Designing a minibinder against Leucobacter glutaredoxin

The starting design was a 67-residue minibinder that rested two helices against a glutaredoxin from Leucobacter. All structures and outcomes described here were computed predictions, and none was measured in a laboratory.

Target sequence: MPTQQITIFTAGPSCIQCRLTEKLLSSLGFAYELRPADALSDELRAQAMALGAVIQAPLVLVRDASGELAQAWGGYRPDLIDVLAGERMLAA

Starting design: PDFKRFAENAVEAGKRRKKIFEIAFDDFKEIVEEIDGENEEEIEEAEKILEKGKEEIDKEGEEEEEE

Predicted starting complex, target first:
């Protein structure tokens, strides 16, 4: 079972906000999985919306160590990536 | 559990947020140079996001100066 996992649903390399999100996460040493945006299931979409995400590329999903979806957002959100980085430090 | 480890959380969070936005601005500049004028609307949106975060960081740093 993985610890914290990040999945990014991207609209592809022409999506500027997707590229910025990927680049910032990589710069901070986060591992993440890339999935095409059209692979987003209705179930995951509804779960992300329930957590408050606006559905737009990139859609970022964060799962906790139990595999449960703990956070989700749409678009380029360096402020939320900052919060995620702080949570990683507290968990260490 | 640590008895004093969290006493500095707000200060450390501020330092991390500032550093993260510095990295994000560098990333933004690299991507803008790569695309050379394509996707202008997305570039403007990303720039506004970064500038808003920068303004919030600067405002928090100045707020306690007025007496």
């Amino acid at each position: 079972m993985p610890t914290q996992q990040i999945t990014i649903f991207t609209a592809g390399p022409s999506c500027i906000q997707c590229r910025l999100t990927e680049k910032l996460l990589s710069s901070l040493g986060f591992a993440y999985e890339l999935r095409p945006a059209d692979a987003l299931s209705d179930e995951l979409r509804a779960q992300a919306m329930a957590l408050g995400a606006v559905i737009q590329a990139p859609l970022v999903l964060v799962r906790d160590a139990s595999g449960e979806l703990a956070q989700a957002w749409g678009g380029y959100r360096p402020d939320l990536i900052d919060v995620l980085a702080g949570e990683r430090m507290l968990a260490a | 559990p640590d008895f004093k480890r969290f006493a500095e959380n707000a200060v450390e969070a501020g330092k991390r947020r500032k550093k993260i936005f510095e990295i994000a601005f560098d990333d933004f500049k690299e991507i803008v140079e790569e695309i050379d004028g394509e996707n202008e609307e997305e570039i403007e949106e990303a720039e506004k996001i970064l500038e808003k975060g920068k303004e919030e960081i600067d405002k928090e740093g100045e707020e306690e100066e007025e007496e």

Helix 1 of the binder supplied most of the interface. Its Ile20, Ile23 and Ala24 gathered around target Leu24, Phe21 lay on target Pro78 and Asp79, and Phe28 and Ile31 covered target Leu20. Salt bridges joined binder Arg16, Glu30 and Glu34 to target Asp82, Lys23 and Arg19, respectively. Near the turn between the helices, binder Ile31, Ile35, Asn39 and Glu42 surrounded target Ile16. Farther along helix 2, Ile49 and Leu50 met target Tyr76.

1. Phe21Tyr with Ile23Trp left predicted binding about unchanged. In helix 1, Tyr21 gave up the hold on target Pro78 and Asp79, while the larger Trp23 reached beyond target Leu24 to Leu28 and Asp82. The binder shifted, bringing its Asp2 to target Ile16 and Gln17 but breaking the Arg16 salt bridge. Gains and losses may have cancelled, and the starting design remained the working design.

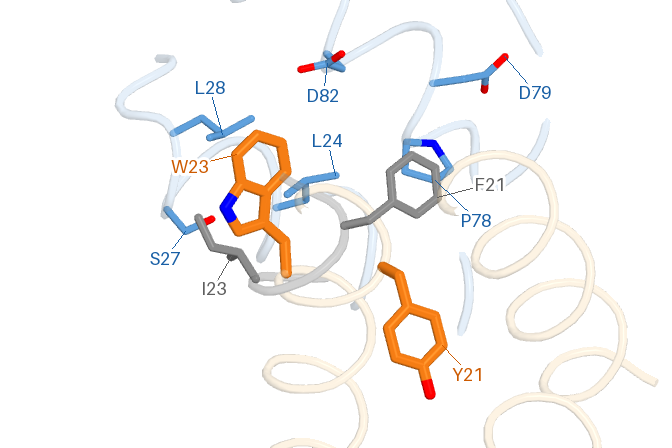
Ile23Trp and Phe21Tyr are shown near target Leu24, Leu28, Pro78, Asp79 and Asp82, with old side chains gray, new ones orange and target residues blue. Throughout, dashed lines are the polar contacts of just the one model drawn; the text follows the consensus of the predictions, so the two can differ.

2. The variant carrying Arg16Pro and Phe21Lys scored far below the working design. Arg16 had held target Asp82 by a salt bridge and a backbone hydrogen bond, and Phe21 had covered target Pro78. The variant could not be placed reliably, so its contacts were unknown. Proline may have disrupted helix 1, and lysine is a poor substitute for an aromatic face.

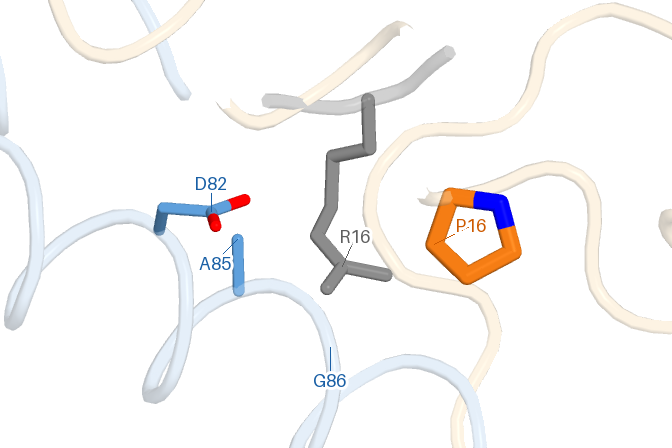
Arg16Pro is shown by target Asp82, Ala85 and Gly86, with the variant laid onto the earlier design's pose.

3. Predicted affinity rose with Asp27Asn, Ile35Val and Glu42Gln. In helix 1, Asn27 stayed against target Lys23 and added a hydrogen bond to target Ser27, while the shorter Val35 only grazed target Ile16 and Arg19. In helix 2, Gln42 kept the hydrogen bond to the backbone of target Ile16 and added one to that of Ser14, and binder Ile43 also reached Ile16. Amides can donate hydrogen bonds where carboxylates cannot, which may have helped. All three mutations were carried forward.

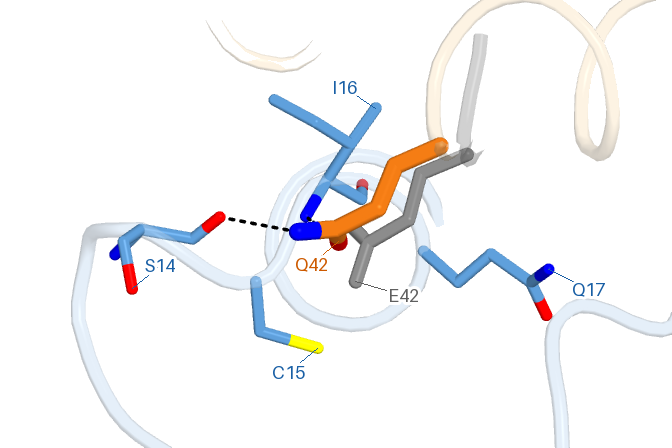
Glu42Gln is shown beside target Ser14, Cys15, Ile16 and Gln17.

4. Computed binding went down sharply with Ala24Met and Glu34Asp, both in helix 1. Ala24 had sat against target Leu24, whereas Met24 met target Pro78. Binder Phe21 lost Pro78, Arg17 left target Asp82, and Asn27 lost its hydrogen bond. Asp34 still paired with target Arg19. Crowding by methionine was plausible, although the shorter acid could also have contributed.

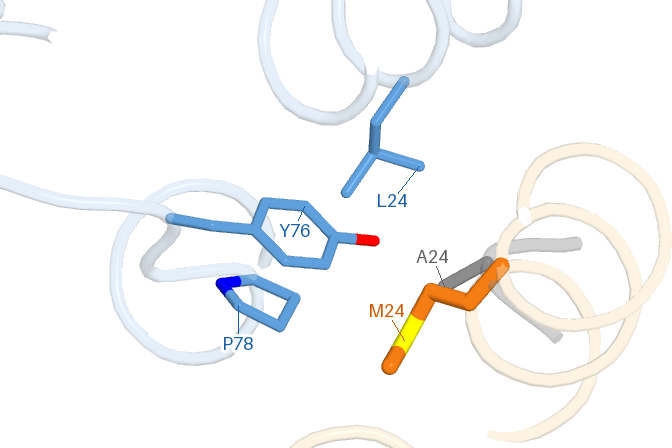
Ala24Met is shown among target Leu24, Tyr76 and Pro78.

5. Pro1Ser and Asn39Phe improved predicted binding. Position 1 had no lasting contact with the target in either form. In the loop between the helices, Asn39 had touched only target Ile16, while Phe39 covered Ser14 as well, although binder Ile43 slipped off Ile16. The ring probably gave that hydrophobic side chain a better partner than the amide had. Both mutations entered the working design.

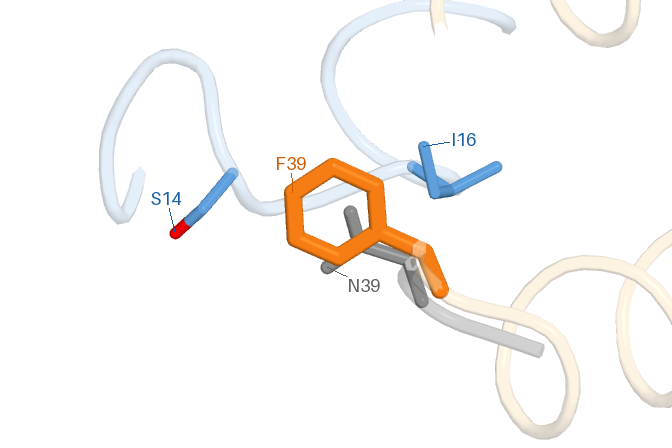
Asn39Phe is shown next to target Ser14 and Ile16.

6. With Asp2Phe, Ile20Val and Ile31Leu, the variant scored about level with the working design and was not kept. Position 2, near the N terminus, still made no steady contact. In helix 1, Val20 retained target Leu24, Leu28 and Asp82, and Leu31 retained target Ile16, Arg19, Leu20 and Lys23. Both sites appeared to tolerate a similar aliphatic side chain.

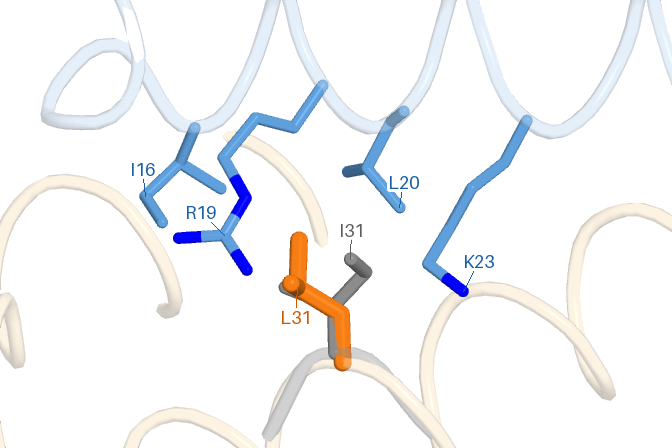
Ile31Leu is shown against target Ile16, Arg19, Leu20 and Lys23.

7. Asp2Phe together with Phe6Pro gave stronger predicted binding. Both lay in the binder's N-terminal loop, where neither original residue had engaged the target steadily. Afterward Phe2 still did not, and Pro6 merely brushed target Leu90, so the contacts did not explain the gain. The pair was carried forward.

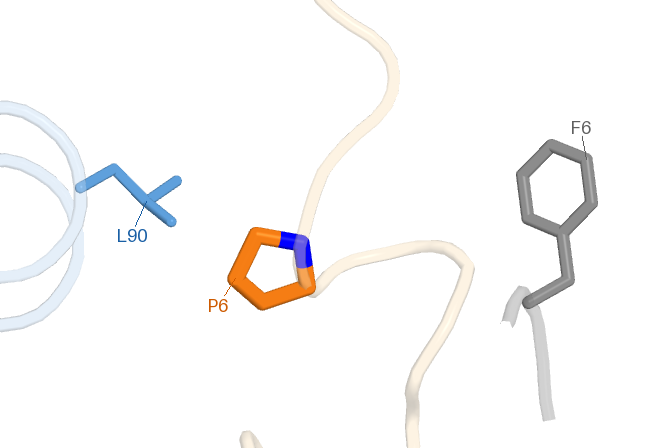
Phe6Pro is shown near target Leu90, with the old binder laid onto the new pose.

8. Predicted binding was reduced by Ile20Met and Glu34Ala in helix 1. Met20 kept the isoleucine's partners and added target Pro78, while neighboring Phe21 lost target Asp79. Ala34 could form no salt bridge and scarcely reached target Arg19. The missing charge pair or the longer side chain at position 20 could have been responsible.

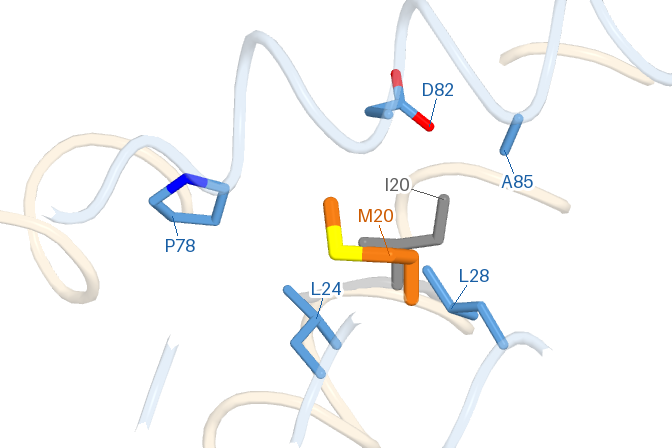
Ile20Met is shown among target Leu24, Leu28, Pro78 and Asp82.

9. Phe2Asp, Arg5Asp and Asn27Asp made predicted binding weaker. Loop positions 2 and 5 had no stable target contact before or after. In helix 1, Asp27 preserved the contacts with target Lys23 and Ser27 and even added a hydrogen bond to the backbone of target Leu24. The contacts therefore offered no explanation, though all three mutations made an already acidic binder more negative.

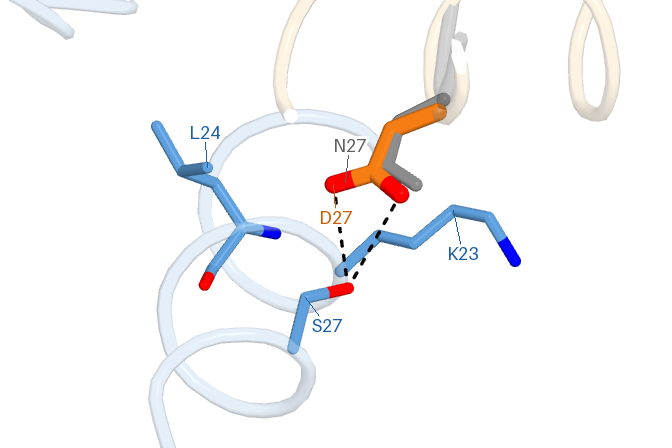
Asn27Asp is shown by target Lys23, Leu24 and Ser27.

10. Predicted affinity fell steeply with Phe28Trp and Ile43His. Trp28 in helix 1 lay on target Leu20, as phenylalanine had. In helix 2, Ile43 was by now back against target Ile16, and His43 touched it too. Since the partners were unchanged, a poorer fit of the bulkier indole or the more polar imidazole could only be inferred.

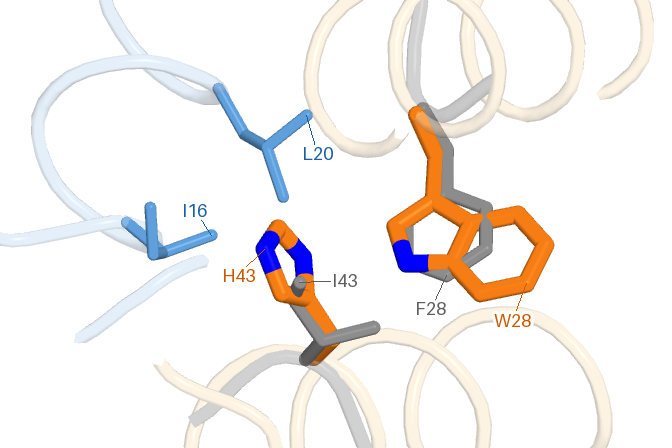
Phe28Trp and Ile43His are shown with target Ile16 and Leu20.

11. The combination of Phe39Leu and Ile43Thr scored far below the working design. In the connecting loop, Leu39 held target Ile16 but lost Ser14, while Thr43 in helix 2 stayed on Ile16. Both replacements were smaller and threonine was more polar, so the hydrophobic cover over Ile16 probably thinned.

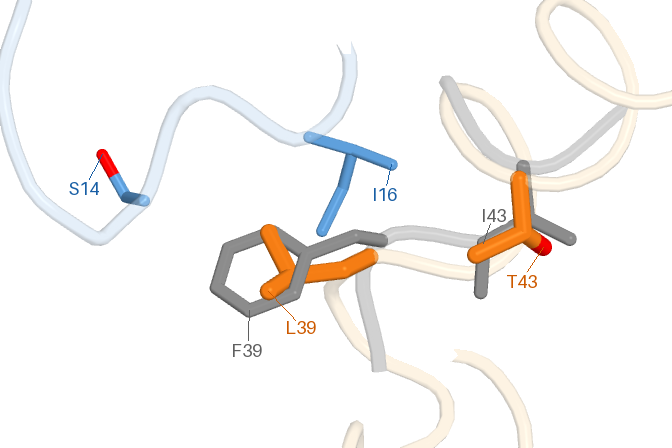
Phe39Leu and Ile43Thr are shown with target Ser14 and Ile16.

12. Glu34Asp with Ile49Leu greatly reduced predicted binding. Asp34 maintained the salt bridge to target Arg19. In helix 2, Leu49 kept target Tyr76 but lost Pro78, which binder Leu50 picked up, and binder Arg17 gained a salt bridge to target Asp82. These exchanges did not readily account for so large a drop, though side-chain reach and branching may have mattered.

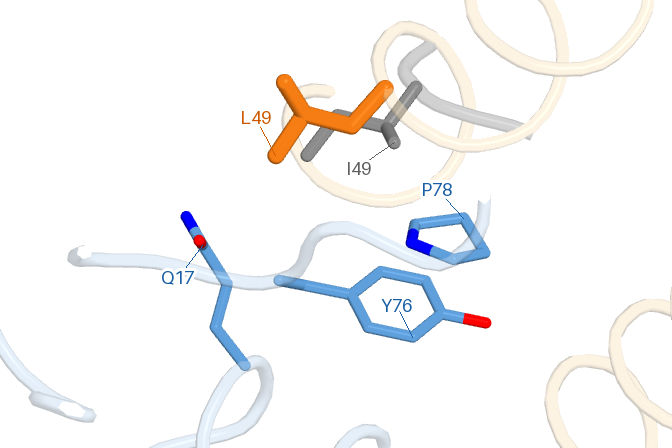
Ile49Leu is shown near target Gln17, Tyr76 and Pro78.

13. Computed binding went far down with Ala24Ser, Asn27Asp and Ala46Ser. Previously Ala24 had rested on target Leu24, Asn27 had bonded to target Ser27, and Ala46 in helix 2 had lightly touched target Ile16 and Leu20. No dependable binding arrangement emerged for the variant. Placing hydroxyl groups beside hydrophobic surface may have been costly.

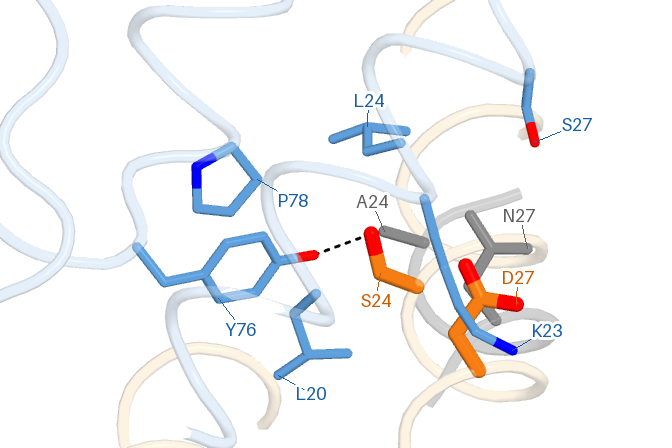
Asn27Asp and Ala24Ser are shown with target Leu20, Lys23, Leu24 and Ser27.

14. Predicted binding was weaker after Glu34Thr and Glu45Asp. Thr34 in helix 1 traded the salt bridge with target Arg19 for a glancing contact, while position 45 in helix 2 only skimmed target Gln17 in either form. Every variant that replaced Glu34 had lost ground, suggesting that both its charge and its length mattered, although it was never mutated alone.

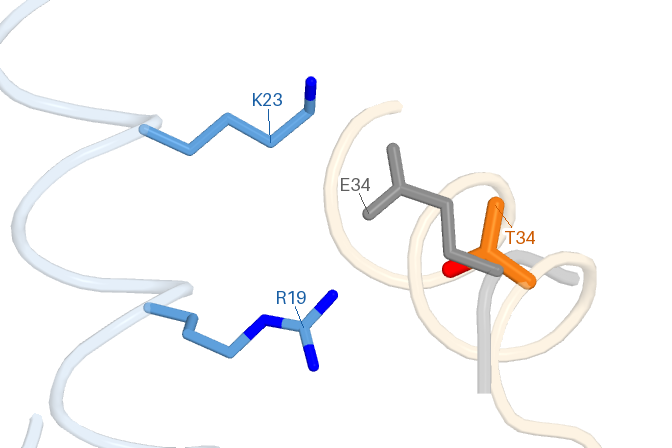
Glu34Thr is shown by target Arg19 and Lys23.

15. Phe21Tyr and Glu45Ser made no clear difference to predicted affinity. Tyr21 in helix 1 stayed on target Pro78 and replaced packing against Asp79 with a hydrogen bond to its backbone. Ser45, like the glutamate, hardly met target Gln17. Either aromatic ring seemed acceptable at position 21, and the working design stood.

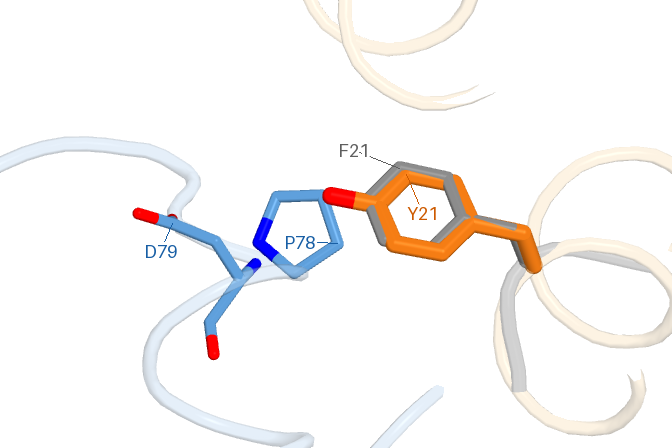
Phe21Tyr is shown beside target Pro78 and Asp79.

16. With Ala24Leu and Ile31Trp, predicted binding was much weaker. In helix 1, Ala24 had fitted against target Leu24, and Ile31 among target Ile16, Arg19, Leu20 and Lys23. The variant yielded no trustworthy pose, perhaps because one or both enlarged side chains kept the helix from seating.

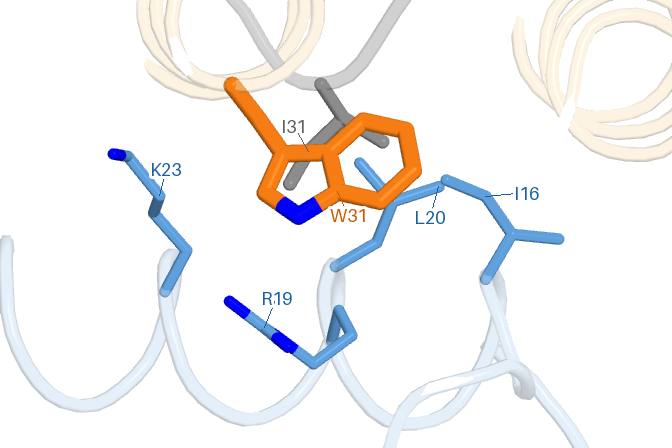
Ile31Trp is shown with target Ile16, Arg19, Leu20 and Lys23.

The best design overall was variant 7, which carried Pro1Ser, Asp2Phe, Phe6Pro, Asp27Asn, Ile35Val, Asn39Phe and Glu42Gln. It scored far above the starting design, and its interface was predicted with confidence.

Final design: SFFKRPAENAVEAGKRRKKIFEIAFDNFKEIVEEVDGEFEEQIEEAEKILEKGKEEIDKEGEEEEEE

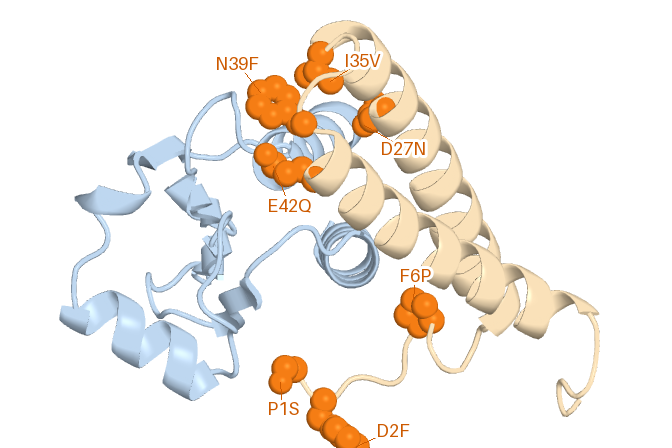
The final complex is shown with the target pale blue, the binder pale orange and the side chains that differ from the start as orange spheres.

The predictions favored a binder that covered the target's hydrophobic surface with closely fitting side chains. Around target Ile16, this meant aromatic Phe39 and aliphatic residues at binder positions 31 and 43. Along target Leu20 and Leu24, it meant Phe28, a small Ala24 and hydrophobic residues at 20 and 23. Target Tyr76 and Pro78 were covered by Ile49, Leu50 and an aromatic ring at 21. Among polar contacts, the favored design offered the amides Asn27 and Gln42 to target Ser27 and the Ser14 and Ile16 backbone, and paired Arg16, Glu30 and Glu34 with target Asp82, Lys23 and Arg19.

Because mutations always came in groups, the advice on any one position remained an inference. The predictions disfavored variants that replaced binder Ala24 or Glu34, put tryptophan at 28 or 31, or made position 43 polar. Variants with leucine at 39 or 49, proline within helix 1, or added acids at 2, 5 and 27 also fared poorly.